Our target was a protein containing the Rho termination factor N-terminal domain, from Pseudomonadota.

Its sequence: MSKKTISLQCTSAFFVKGEMITKDKIVHGVPEADALNLIRRGKAKKVEAEEDGAEAPALKDLTVAELRDVAKEYDIEGAADMKKADLVAAIEKLESEED

The starting minibinder: SPRKRRELEEILRELRKGGDEEALERVIERLKNFPKARRRFRRFFREGLEEAKEAKSREEKEKLWADYREAFEKGIKELIRRHQ

Predicted structure:
């Protein structure tokens, strides 16, 4: 028997598949047991699978201003003077070290 | 890293004490040594702040933050598992 998965629409915040999901967002591929538990608890409802899953933007797709805000979170010195590519590289280096 | 795992376990204990948006904000601040997670938790928390603006009662806000706390807890447990 193949493992079954269910697509859910969030009605109240939850965590699945390593992601924190917020109200109204749709998440695909939730293992059936987890999905049924969330539905039973009133945190999600079953939806038909859709092609358009929401994805967080990649760092390279952010504006320089947005990247500087992220760099400030990491306490990266000189971010105001860095080019976009340098900001992306510096942030990616720190994020990879966390993993 | 045993030091990073212990740090996360302390954060998890603080989170389990409960609280509303201020408690979650403090948890995010304590994730200073986990910048990728901190960024993701902060983004998630900001969505909670927007939801809270629409809440019509104290009870709705308490449920909102309880659900966010549960999600934070699961996220931190996942980080702990990764650092074993």
């Amino acid at each position: 028997m193949s493992k079954k998965t269910i697509s859910l629409q969030c009605t109240s915040a939850f965590f699945v598949k390593g992601e924190m999901i917020t109200k109204d967002k749709i998440v695909h591929g939730v293992p059936e047991a987890d999905a049924l538990n969330l539905i039973r608890r009133g945190k999600a409802k079953k939806v038909e699978a859709e092609e358009d899953g929401a994805e967080a933007p990649a760092l390279k797709d952010l504006t320089v201003a947005e990247l500087r805000d992220v760099a400030k979170e990491y306490d990266i010195e000189g971010a105001a003077d860095m080019k976009k590519a340098d900001l992306v590289a510096a942030i990616e280096k720190l994020e990879s070290e966390e993993d | 890293s045993p030091r990073k795992r212990r740090e996360l376990e302390e954060i998890l204990r603080e989170l389990r004490k409960g609280g509303d948006e201020e408690a979650l904000e403090r948890v995010i601040e304590r994730l200073k040594n986990f910048p990728k997670a901190r960024r993701r938790f902060r983004r998630f928390f900001r969505e909670g702040l927007e939801e809270a603006k629409e809440a019509k009662s104290r009870e709705e806000k308490e449920k909102l933050w309880a659900d966010y706390r549960e999600a934070f807890e699961k996220g931190i447990k996942e980080l702990i598992r990764r650092h074993q």

Every verdict on binding here came from scoring interfaces in predicted structures, so neither structures nor outcomes were measured.

The first variant, R46K in the binder's third helix, scored about level with the starting design. Neither arginine nor lysine made a lasting contact with the target, so there was probably little to gain or lose. We stayed with the starting design.

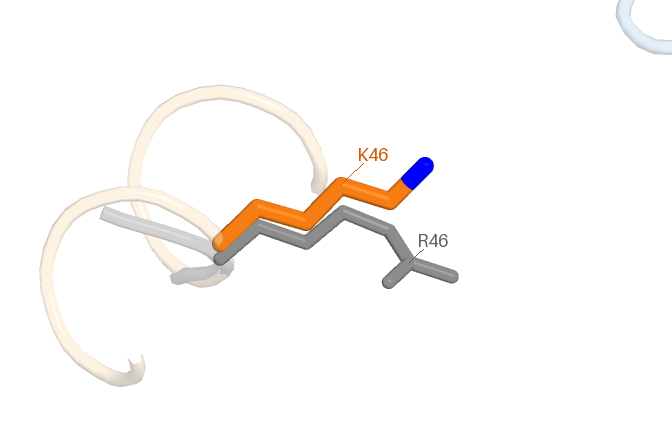
R46K, with the old side chain gray and the new one orange; target residues, blue in the close-ups, are too distant to appear here. Throughout, dashed lines are the polar contacts of just the one model drawn; the text goes by what most predictions agree on, which may be fewer bonds.

R40K and R43Y together, also in helix 3, were predicted to impair binding severely. R40 had hydrogen-bonded to the backbone of target G18 and formed a salt bridge with target E19, while R43 had rested against target A56. The variant could not be placed reliably, and either mutation might have been responsible.

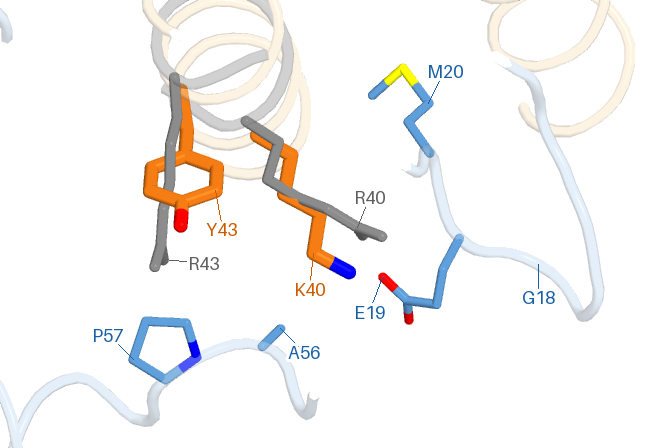
R40K and R43Y beside target G18, E19, M20 and A56.

D67E, in helix 4, scored far below the starting design. The aspartate had made a hydrogen bond to target S12 and a salt bridge to target K43. Glutamate kept the charge, yet no dependable binding arrangement emerged, suggesting that its extra carbon put the carboxylate out of register.

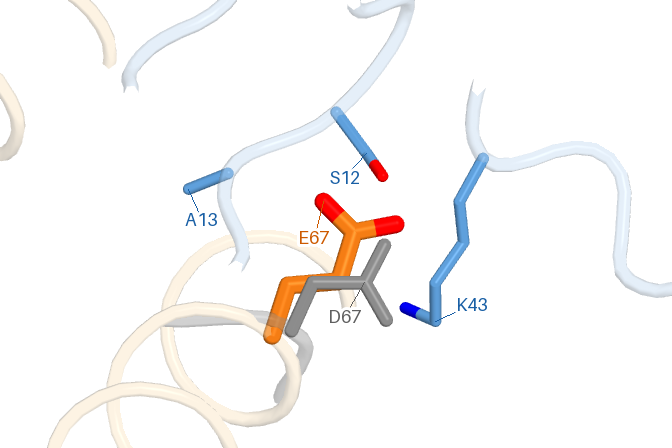
D67E with target S12, A13 and K43.

Back in helix 3, F44L was predicted to impair binding greatly. The phenylalanine had lain against target A13, M20 and T22; with leucine, the binder's placement became uncertain. A smaller, branched side chain probably could not cover that patch as the flat ring had.

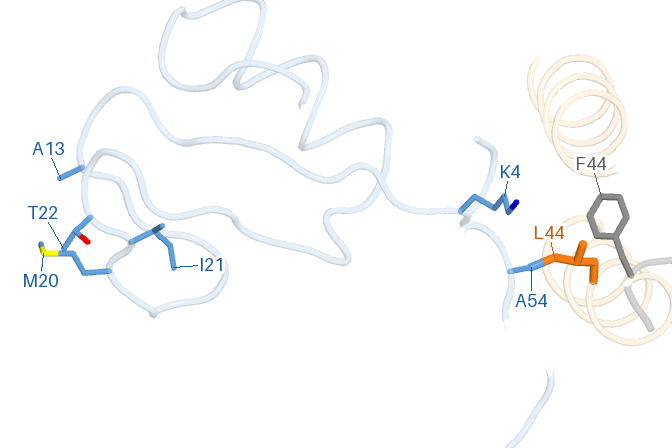
F44L near target A13, M20 and T22.

The single mutation R40H scored below the starting design. Histidine, shorter and mostly uncharged, lost the bonds to target G18 and E19 and only grazed target M20. A salt bridge appeared elsewhere, between binder R38 and target E73, but apparently did not make up the loss.

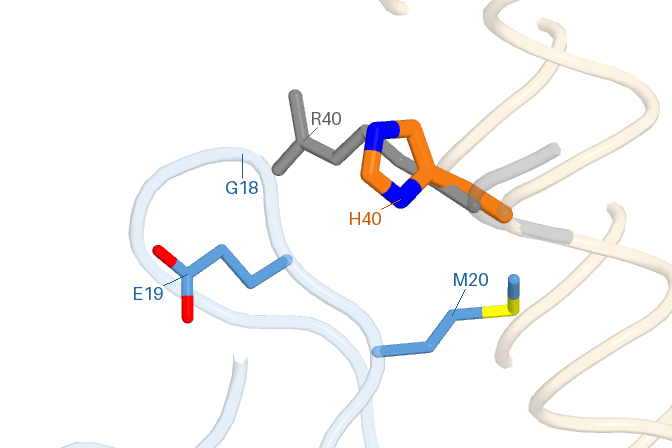
R40H alongside target G18, E19 and M20.

With Y68V in helix 4, the design scored far lower. Tyrosine had packed against target A13, and the valine variant had no trustworthy position on the target. Alanine offers very little side chain, so the binder may have needed a large residue to reach it.

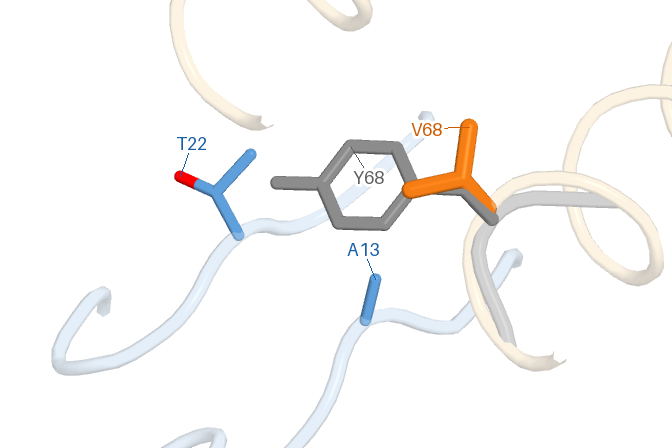
Y68V laid onto the earlier design's pose, with target A13 and T22.

R42V, in helix 3, left predicted binding essentially unchanged. Arginine had leaned on target E73 and formed a salt bridge with it, whereas valine found no consistent partner. That bridge therefore seemed dispensable, perhaps because pairing two charges can barely repay the cost of removing their water. The mutation was not kept.

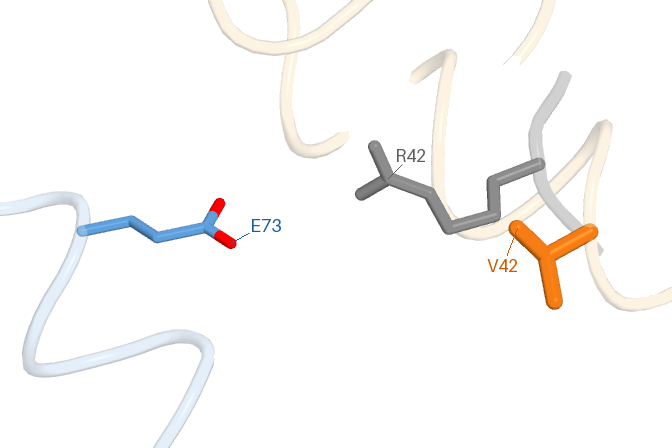
R42V and target E73.

Next, R40I scored far below the starting design, and the modelled complex became unreliable. Isoleucine's hydrocarbon side chain could neither donate a hydrogen bond to target G18 nor pair with target E19, which pointed to a need for arginine's polar, charged tip.

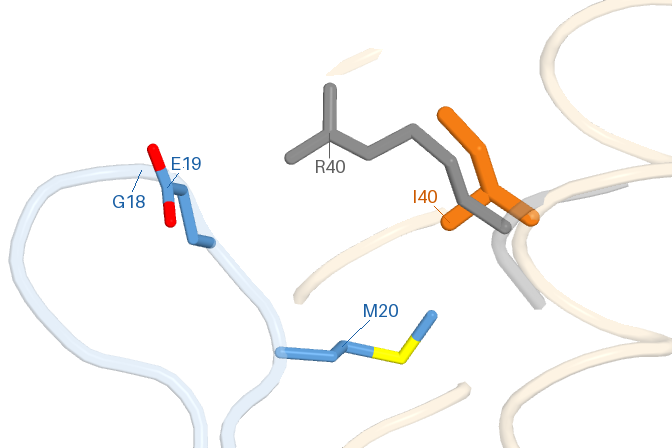
R40I with target G18, E19 and M20.

Combining F41V in helix 3 with E70I in helix 4 was predicted to impair binding sharply. Binder F41 had packed against target M20, and binder E70 had formed salt bridges with target R41 and K43. No convincing complex remained, but because a hydrophobic ring and a charge disappeared together, their effects could not be separated.

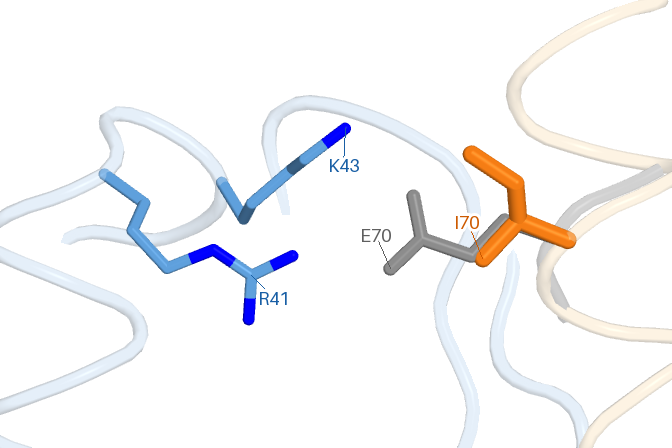
E70I beside target R41 and K43.

The pair R40Q and R82Y scored below the starting design, with its placement in doubt. Glutamine lacked the charge that R40 had offered target E19, while R82, late in helix 4, had only brushed target D99. Position 40 was the likelier cause, although neither mutation was tested alone.

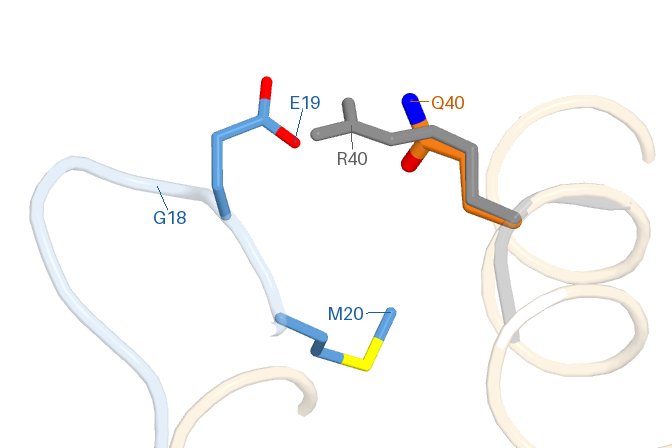
R40Q laid onto the earlier design's pose, near target G18, E19 and M20.

For G75I in helix 4, the prediction was badly impaired binding. Glycine had made only glancing contact with target F15, and with isoleucine the binder found no clear seat. The bulky, branched side chain may have been more than that space could hold.

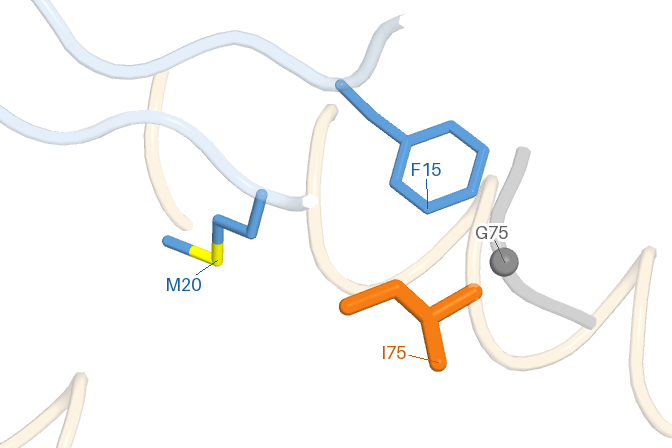
G75I next to target F15 and M20.

E70V alone scored far below the starting design. Valine removed the carboxylate that had paired with target R41 and K43, and no reliable complex was predicted. Unlike the bridge from binder R42, these charge pairs appeared important, perhaps because neighbouring positive charges made a particularly good site for an acid.

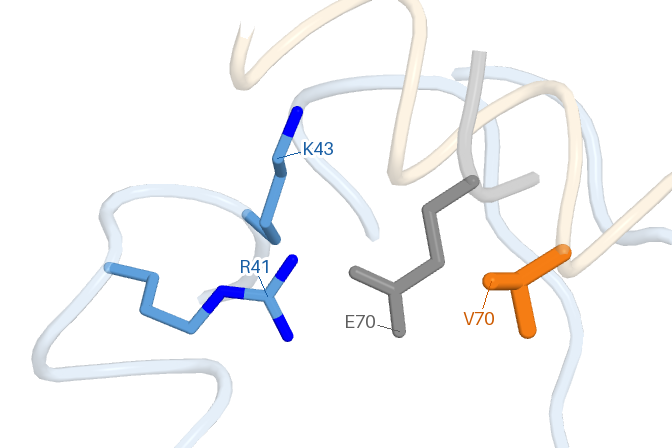
E70V with target R41 and K43.

R40Y with E70R was predicted to impair binding heavily, and left the docking uncertain. Tyrosine offered no positive charge to target E19, and arginine brought a like charge to the position facing target R41 and K43. Both positions had been sensitive individually, so either could have explained the result.

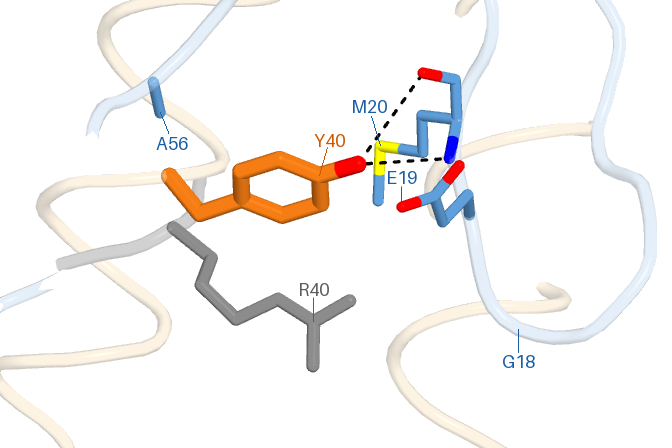
R40Y among target G18, E19, M20 and A56.

E51S, in helix 3, made no appreciable difference to predicted binding. Glutamate had rested against target K23 without a salt bridge, and serine scarcely reached it, so that contact probably contributed little. The starting sequence remained the best design so far.

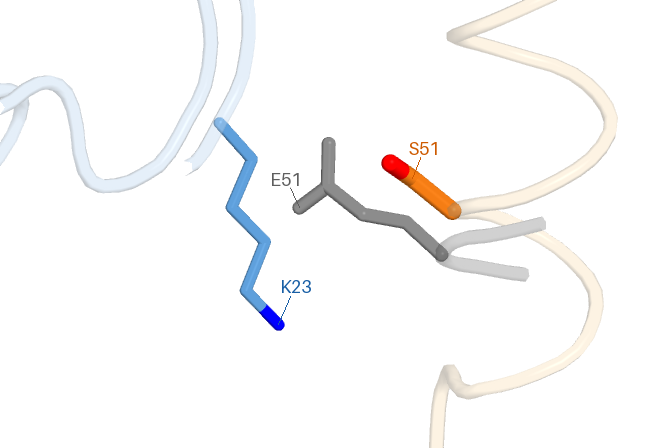
E51S near target K23.

G75A, in helix 4, scored above the starting design. Where glycine had just skimmed target F15, alanine's methyl group nestled against both F15 and M20 of the target. Recall that isoleucine had fared much worse here: together, the results suggested a small hydrophobic gap with room for little more than a methyl. Alanine's greater preference for helices may also have helped. This variant became the best design so far, and G75A was carried forward.

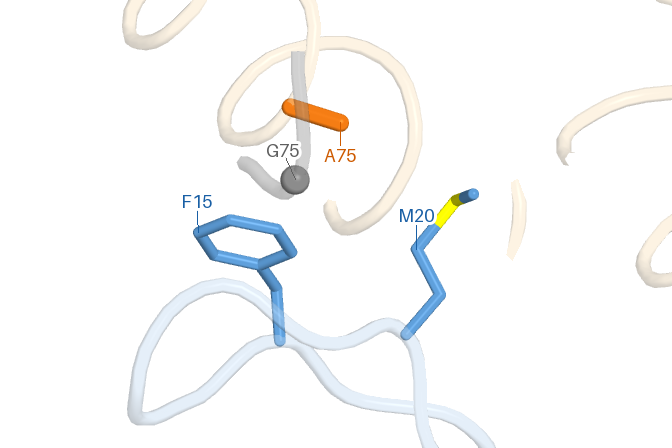
G75A next to target F15 and M20.

On that background, F41N in helix 3 scored far below the best design so far. Phenylalanine had pressed against target M20, whereas the asparagine variant could not be positioned with confidence. A small polar amide was probably a poor partner for methionine's greasy side chain, and the binder kept F41.

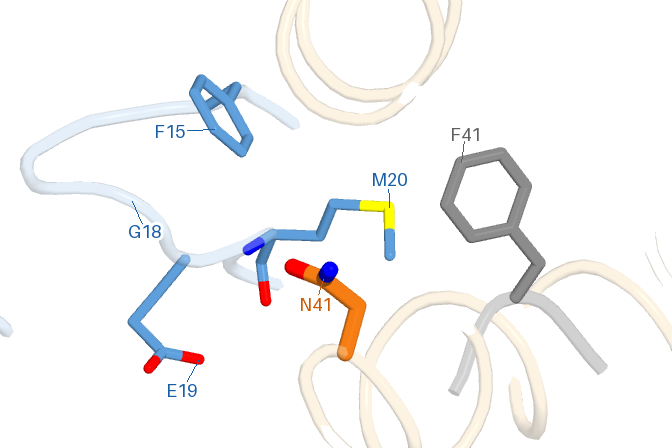
F41N laid onto the earlier design's pose, with target F15, G18, E19 and M20.

F72M and K74L, made together in helix 4 of the G75A design, were predicted to improve binding. Lysine had packed against target F15 but held its positive charge near target R41. Leucine kept the packing without that charge, plausibly relieving repulsion. Meanwhile, binder F72 had lain against target M20, and its methionine replacement hardly touched it, so the contacts suggested no gain there. Neither mutation was isolated, and both were kept.

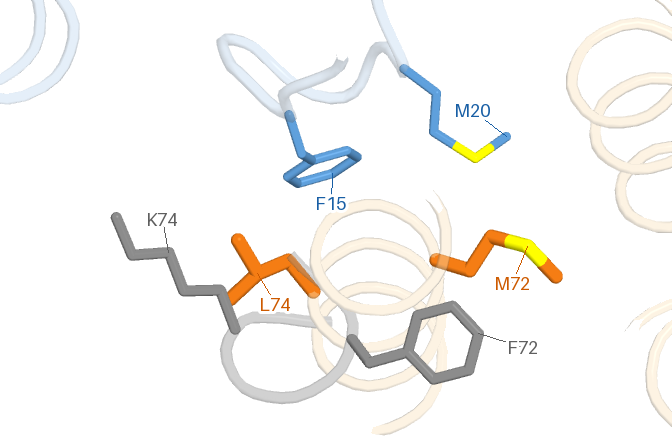
K74L and F72M with target F15 and M20.

The best design overall thus carried F72M, K74L and G75A. It scored far above the start, and its interface was predicted with confidence.

Its sequence: SPRKRRELEEILRELRKGGDEEALERVIERLKNFPKARRRFRRFFREGLEEAKEAKSREEKEKLWADYREAMELAIKELIRRHQ

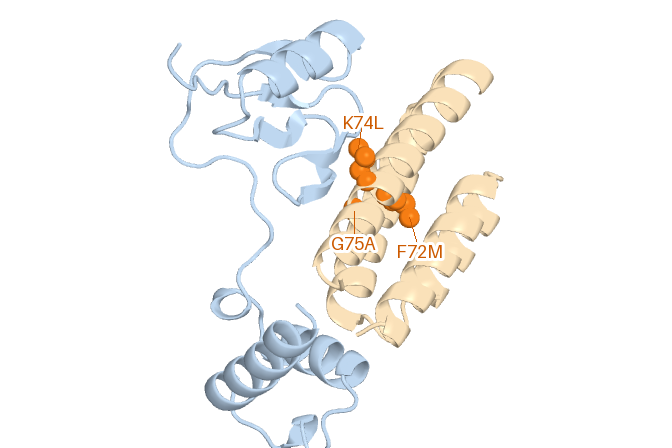
The final complex, with the target pale blue, the binder pale orange and the side chains changed by F72M, K74L and G75A as orange spheres.

So what did this target want from a binder? The predictions favored close hydrophobic packing from helices 3 and 4 around target A13, F15 and M20. That meant aromatic rings at binder positions 41, 44 and 68, a small alanine at 75, and leucine at 74 in combination with methionine at 72.

Around that patch, they favored well-matched charges: binder R40 for target G18 and E19, the short binder D67 for target S12 and K43, and binder E70 for target R41 and K43. Binder positions 42, 46 and 51 tolerated the mutations tried, while other contacts, including those from binder K36, R39 and E47, went untested.

The changes to avoid, by these predictions, were replacing the binder's R40, lengthening its D67, removing the negative charge at 70, trading the rings at 41, 44 or 68 for smaller side chains, and putting a bulky, branched residue at 75.